# Side-chain swaps in a nanobody against a TfoX domain protein

The target is a TfoX C-terminal domain-containing protein from Oceanospirillaceae.

Target sequence: MVAISSLKNLGEKSAEQLLTVGIKSAEELRQVGAVEAYVLLKRHYQKGISLNFLYAMEAGLRNIHWQDITIDEKLVLQTQVEALMEIYQNYDKL

Starting nanobody, numbered sequentially along the chain: QVQLVESGGGLVQAEGSLRLSCLVSGDLLSVYPVGWYRQAPGKQREFVARIYVLGGTTYADSVRGRFTISKDNSKKTLYLQMGSLQPEDTAVYYCRLEGKTDYWGQGTQVTVSS

All structures and outcomes here come from comparing computer predictions, and none was measured.

## The binder's loops across the target

The first trial made G56V+T57N+Y59F in the binder's CDR2. G56 had grazed target Q31 and V32, T57 target Q31, and Y59 target K24 and E28. Modeling suggested much looser binding than with the starting design, which remained the baseline, the best design so far. No reliable pose emerged. Glycine allows backbone shapes that valine resists, so the loop may have been strained, but no swap was tested alone.

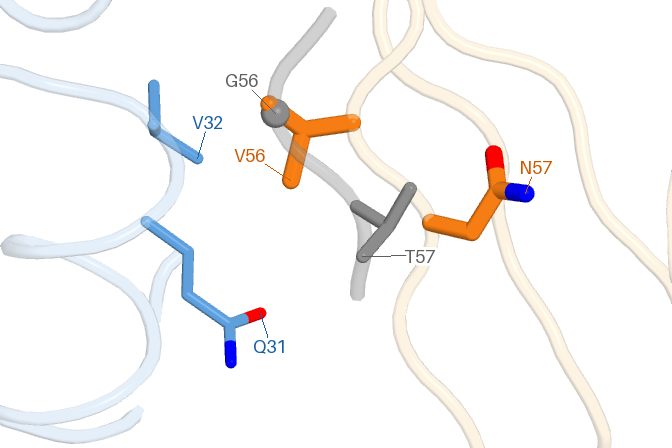
G56V and T57N near target Q31 and V32, with old side chains gray, new ones orange and target residues blue. The close-ups each come from a single predicted structure, whose polar contacts are dashed; the discussion ignores those that don't recur across predictions.

Next came Y32F+Y52F+E98D. In CDR1, Y32 had packed against target Y91 and L94 and hydrogen-bonded to the Y91 backbone. In CDR2, Y52 lay against target V32, E36 and L40, while the backbone of CDR3's E98 bonded to target Y91. The predicted effect was stronger binding, and this became the baseline. Both phenylalanines kept their packing, though the two hydrogen bonds disappeared and D98 only brushed Y91. Shedding hydroxyls may have made the rings easier to bury.

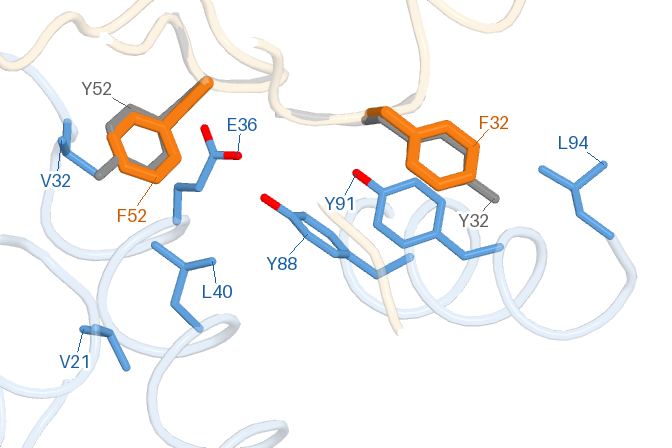
Y52F and Y32F with target V32, E36, L40, Y91 and L94.

## The CDR2 tip and its neighbors

Before V31A+F32L+V53F, binder V31 rested on target I87, and F32 on target Y91 and L94. V53 packed against target L84 and Y88, its backbone bonded to target E36. The swaps made predicted binding far weaker. A31 shifted to Y91, L32 lost L94, and F53 added I87. Binder P33 and Y59 also lost contacts with target Y91 and K24, respectively. Shrinking two side chains while enlarging another may have unsettled the fit.

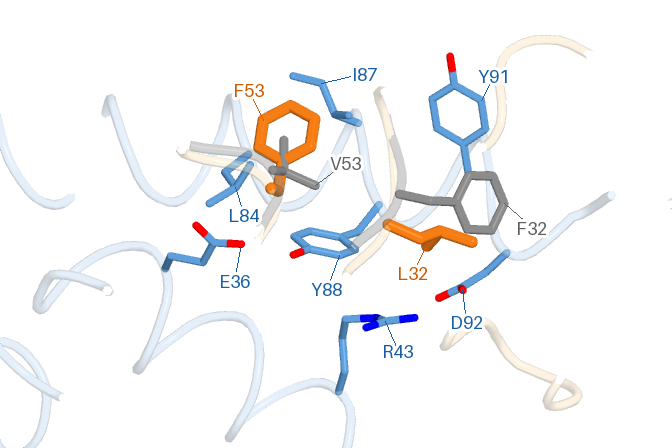
V53F and F32L among target E36, L84, I87, Y88 and Y91.

L28F+R50P+V53D changed that same valine, along with L28, then just touching target L94, and R50, at the edge of target V21 and G22. The binder's modeled hold became much looser, with no dependable pose. Aspartate would put negative charge by a hydrophobic patch and acidic target E36, and proline could distort the binder's strand. Either might have been responsible.

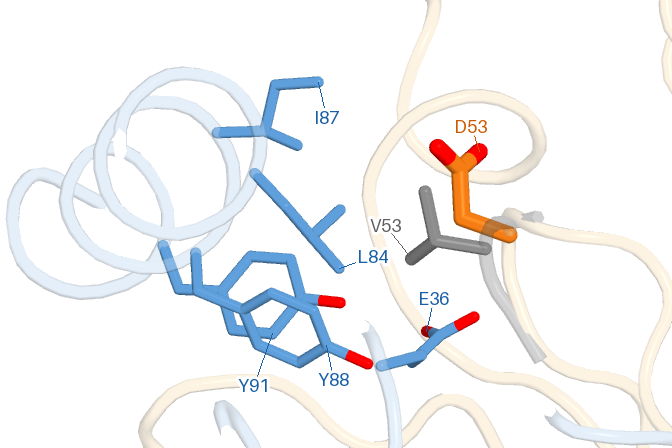
V53D, laid onto the baseline's pose, near target E36, L84 and Y88.

F32N+L54N+T58R replaced the ring on target Y91 and L94, a leucine that packed on target E36 and L84 and bonded to E36 through its backbone, and a threonine against target E28. Predicted binding worsened sharply, and the binder could not be placed with confidence. Making two hydrophobic contacts polar at once was a plausible cause.

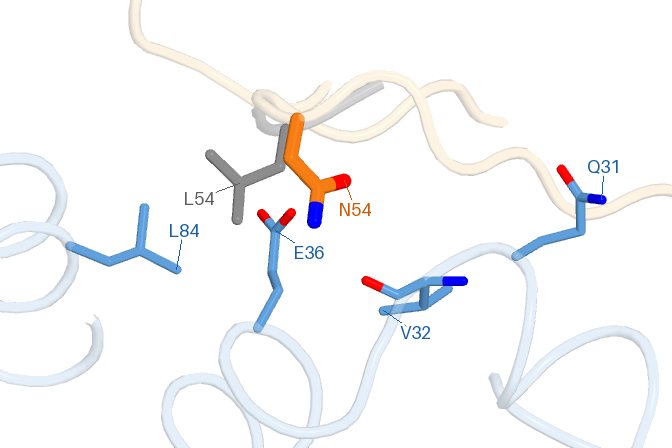
L54N, laid onto the baseline's pose, near target E36 and L84.

V53L alone lengthened the side chain lying on target L84 and Y88. The modeled complex suggested looser binding than the baseline's. Leucine kept both contacts and the backbone bond to target E36, so the contacts did not explain the loss. Valine's compact shape may simply have fitted better.

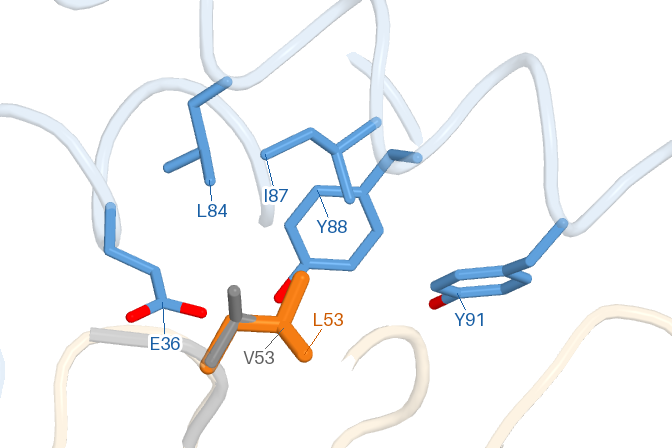
V53L beside target E36, L84 and Y88.

## Around target Y91 and L94

L28V+F32Y+D98E restored two starting residues and shortened L28. Binder L28 had skimmed target L94, D98 had skimmed target Y91, and F32 had packed on both. The expected effect was weaker binding. Y32 and E98 regained their hydrogen bonds to Y91, while V28 stayed marginal. Extra hydrogen bonds need not help, since polar groups must give up water to form them.

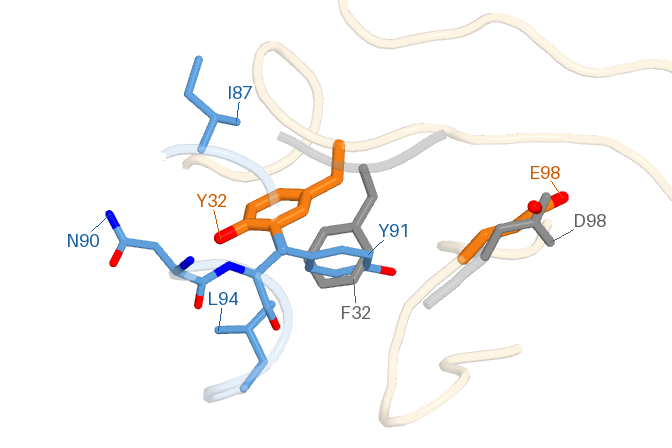
F32Y and D98E near target N90, Y91 and L94.

D98I replaced the CDR3 aspartate that had only slight contact with target Y91. It made computed binding weaker. Isoleucine made just as little contact, which left the result unexplained, although losing the negative charge may have mattered.

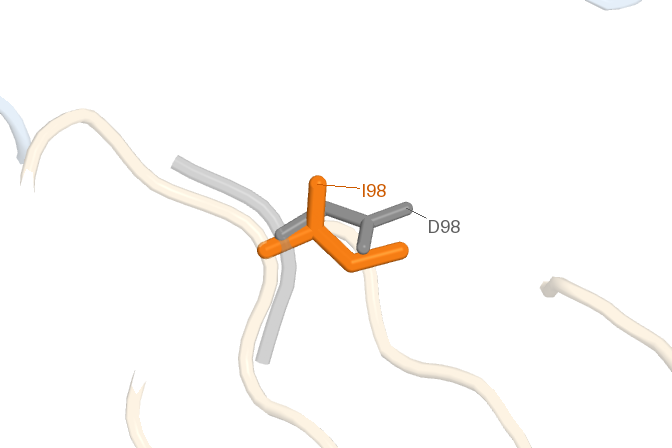
D98I, with no target residue close enough to be drawn.

V31F+T58S altered the binder residues resting on target I87 and E28, respectively. The predicted hold on the target became far looser. Yet F31 added packing on target Y91, and S58 hydrogen-bonded to target E28 and the G22 backbone. These gains did not account for the outcome; perhaps the ring was too bulky, or threonine's methyl group was missed.

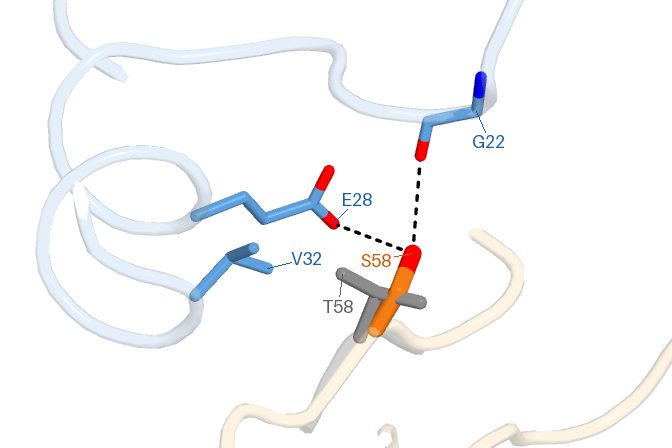
T58S near target G22, E28 and V32.

G99S added a side chain to a CDR3 glycine that by then scarcely reached target Y91. Predicted binding improved, and the swap joined the baseline. S99 packed against target Y91 and L94. Binder V2 gained contact with L94 and K100 with Y91, while P33 lost Y91. Serine probably filled a small gap and may have steadied the loop.

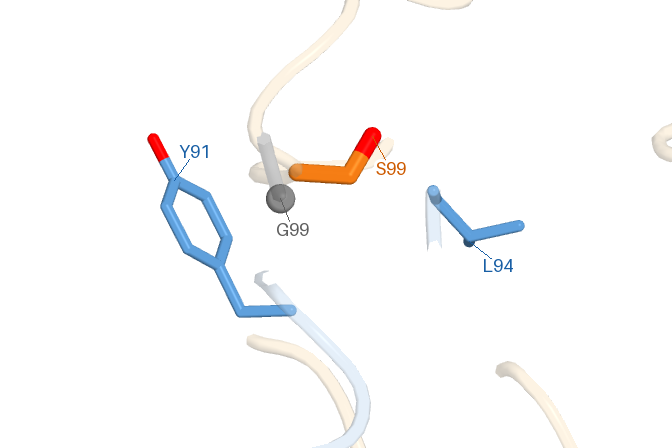
G99S beside target Y91 and L94.

## CDR2 and CDR3 contacts

V53Y+T58H+Y59D changed the valine on target L84 and Y88, the threonine on target E28, and a tyrosine whose backbone bonded to target K24. Modeling pointed to much looser binding and gave no trustworthy pose. Crowding by tyrosine at binder position 53 would fit the earlier trials, but the other swaps could have contributed.

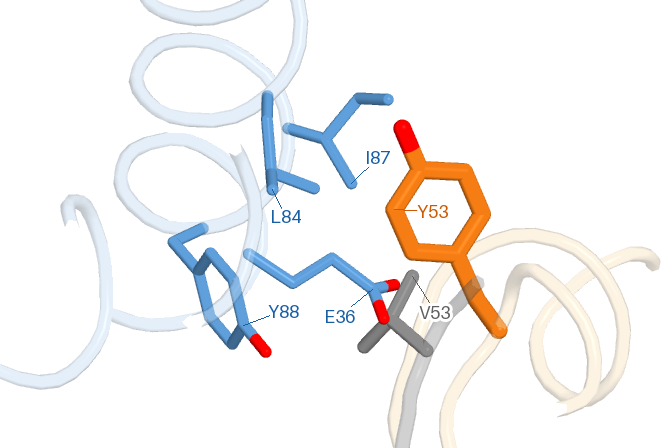
V53Y near target E36, L84, I87 and Y88.

K100V shortened the CDR3 lysine that lay against target Y91. The predicted effect was far weaker binding. Valine touched target D92 instead, and binder V2 lost target L94. Lysine's long stem may have been needed to reach the ring, and its positive charge may have suited nearby D92.

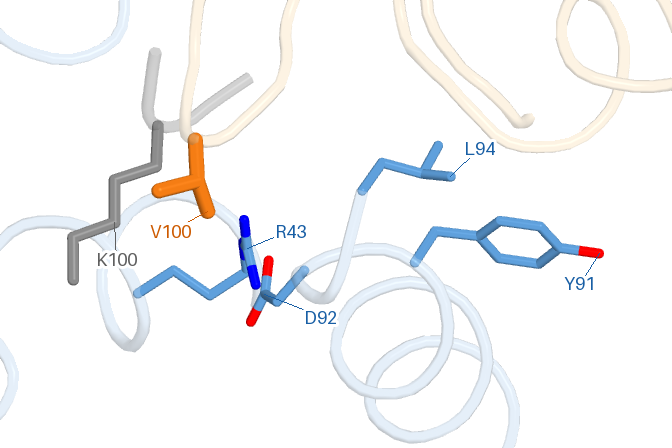
K100V among target R43, Y91, D92 and L94.

L54A trimmed the CDR2 leucine packed against target E36 and L84. It made predicted binding much weaker. The backbone bond to E36 survived, but the packing vanished. Binder V53, V2 and K100 also lost target L84, L94 and Y91, respectively. Leucine's bulk apparently helped seat the whole binder.

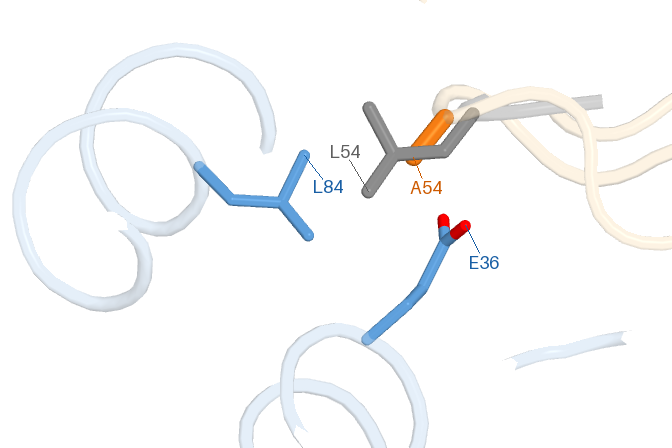
L54A beside target E36 and L84.

In V53P+T101G, the valine had packed on target L84 and Y88 and bonded to E36, and CDR3's T101 had bonded to the backbone of target L94. The modeled hold became far looser. Proline, which has no backbone NH, lost the E36 bond and left L84, while G101 hardly reached L94. Binder L28 and V31 shifted toward target Y91, and P33 and F52 lost contacts. Either missing bond could have let the binder slip.

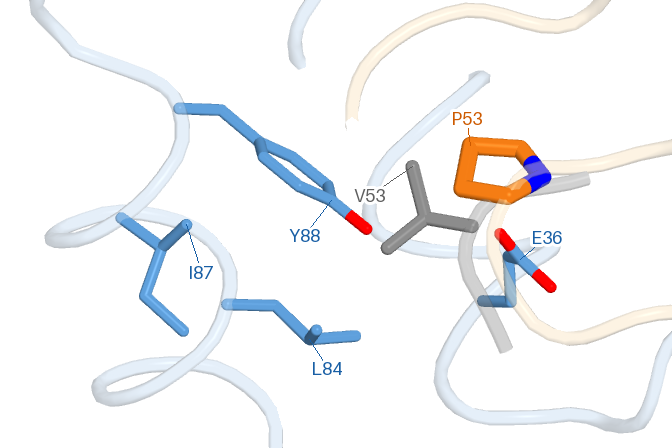
V53P near target E36, L84 and Y88.

V53R alone put a long, charged side chain in place of the valine on target L84 and Y88. Computed binding worsened greatly. Arginine kept L84 and the backbone bond to target E36, but lost Y88 and formed no salt bridge. Binder F32, P33 and F52 lost contacts as L28 and V31 moved onto target Y91. This site again seemed to prefer valine's size and hydrophobicity.

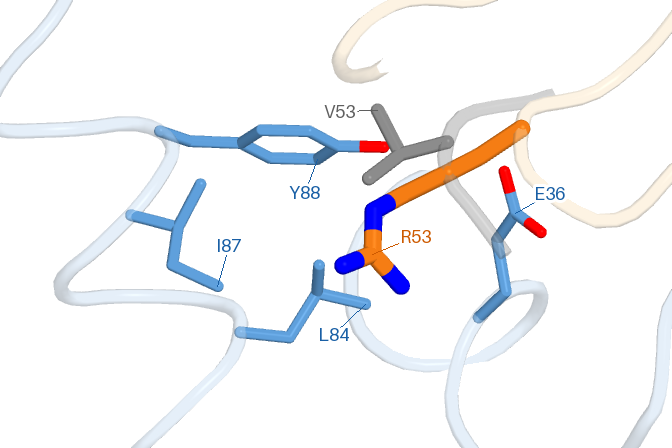
V53R among target E36, L84, I87 and Y88.

## CDR1 and the end of CDR2

F32Y returned a hydroxyl to the ring that now packed on target N90, Y91 and L94. The modeled complex suggested looser binding. Tyrosine bonded to the Y91 backbone but lost N90 and L94, so the bond apparently came at the expense of packing. This isolated swap supported a role for Y32F in the earlier gain.

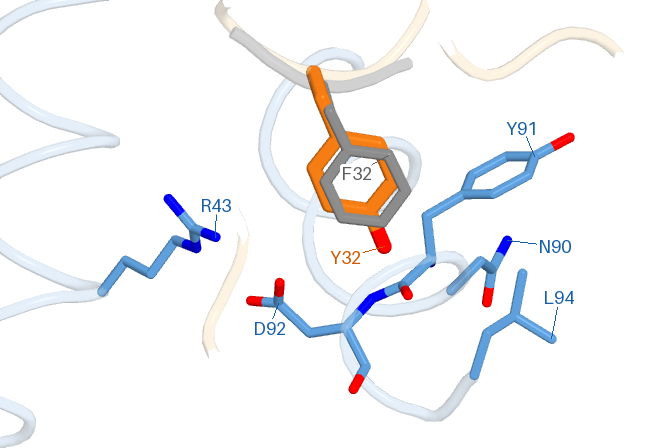
F32Y beside target N90, Y91 and L94.

V31I+Y59E changed the valine against target I87 and N90 and the tyrosine whose backbone bonded to target K24. The computed effect was much stronger binding, and both swaps were kept. I31 retained its partners, and the E59 backbone bonded to target E28 as well as K24. Binder K100 gained a backbone bond with target Y91 and packing on D92, and Y103 reached target L94. Isoleucine may have filled its site better, and glutamate may have suited the positive K24, but their effects were not separated.

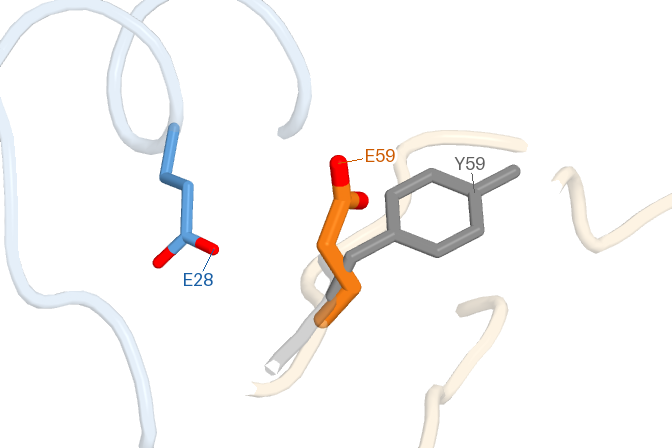
Y59E next to target E28.

## What this target wants from a binder

The best design carried V31I+Y32F+Y52F+Y59E+E98D+G99S. Its modeled interface was confident, and its predicted binding was far stronger than the starting design's.

Final sequence: QVQLVESGGGLVQAEGSLRLSCLVSGDLLSIFPVGWYRQAPGKQREFVARIFVLGGTTEADSVRGRFTISKDNSKKTLYLQMGSLQPEDTAVYYCRLDSKTDYWGQGTQVTVSS

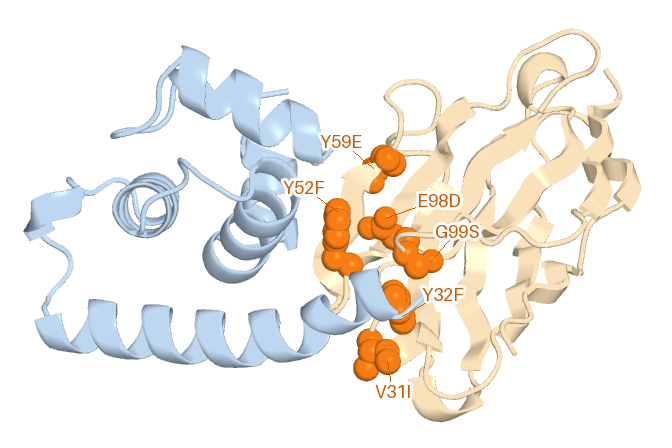
The whole final complex, with the target pale blue, the binder pale orange and side chains that differ from the start as orange spheres.

The predictions favored closely fitted hydrophobic side chains along the target's helices. In CDR2, binder F52 covered target V32, E36 and L40. V53 and L54 packed on target L84 while their backbones bonded to E36. In CDR1, I31 met target I87 and N90, P33 met target Y88, and F32 lay against target N90, Y91 and L94.

In CDR3, the predictions favored serine over glycine at 99, lysine over valine at 100, and aspartate over isoleucine at 98, where D98 ultimately formed a salt bridge with target R43. Binder K100 and T101 made backbone bonds to the target's C-terminal tail. At the other edge, binder T58, E59 and D61 engaged target E28 and K24.

The clearest things to avoid were shrinking binder L54 or K100, adding a hydroxyl to F32, and replacing V53. Every variant that changed this valine was predicted to bind worse, though only leucine and arginine were tested alone. Trading packing for a hydrogen bond, as F32Y did, was not favored.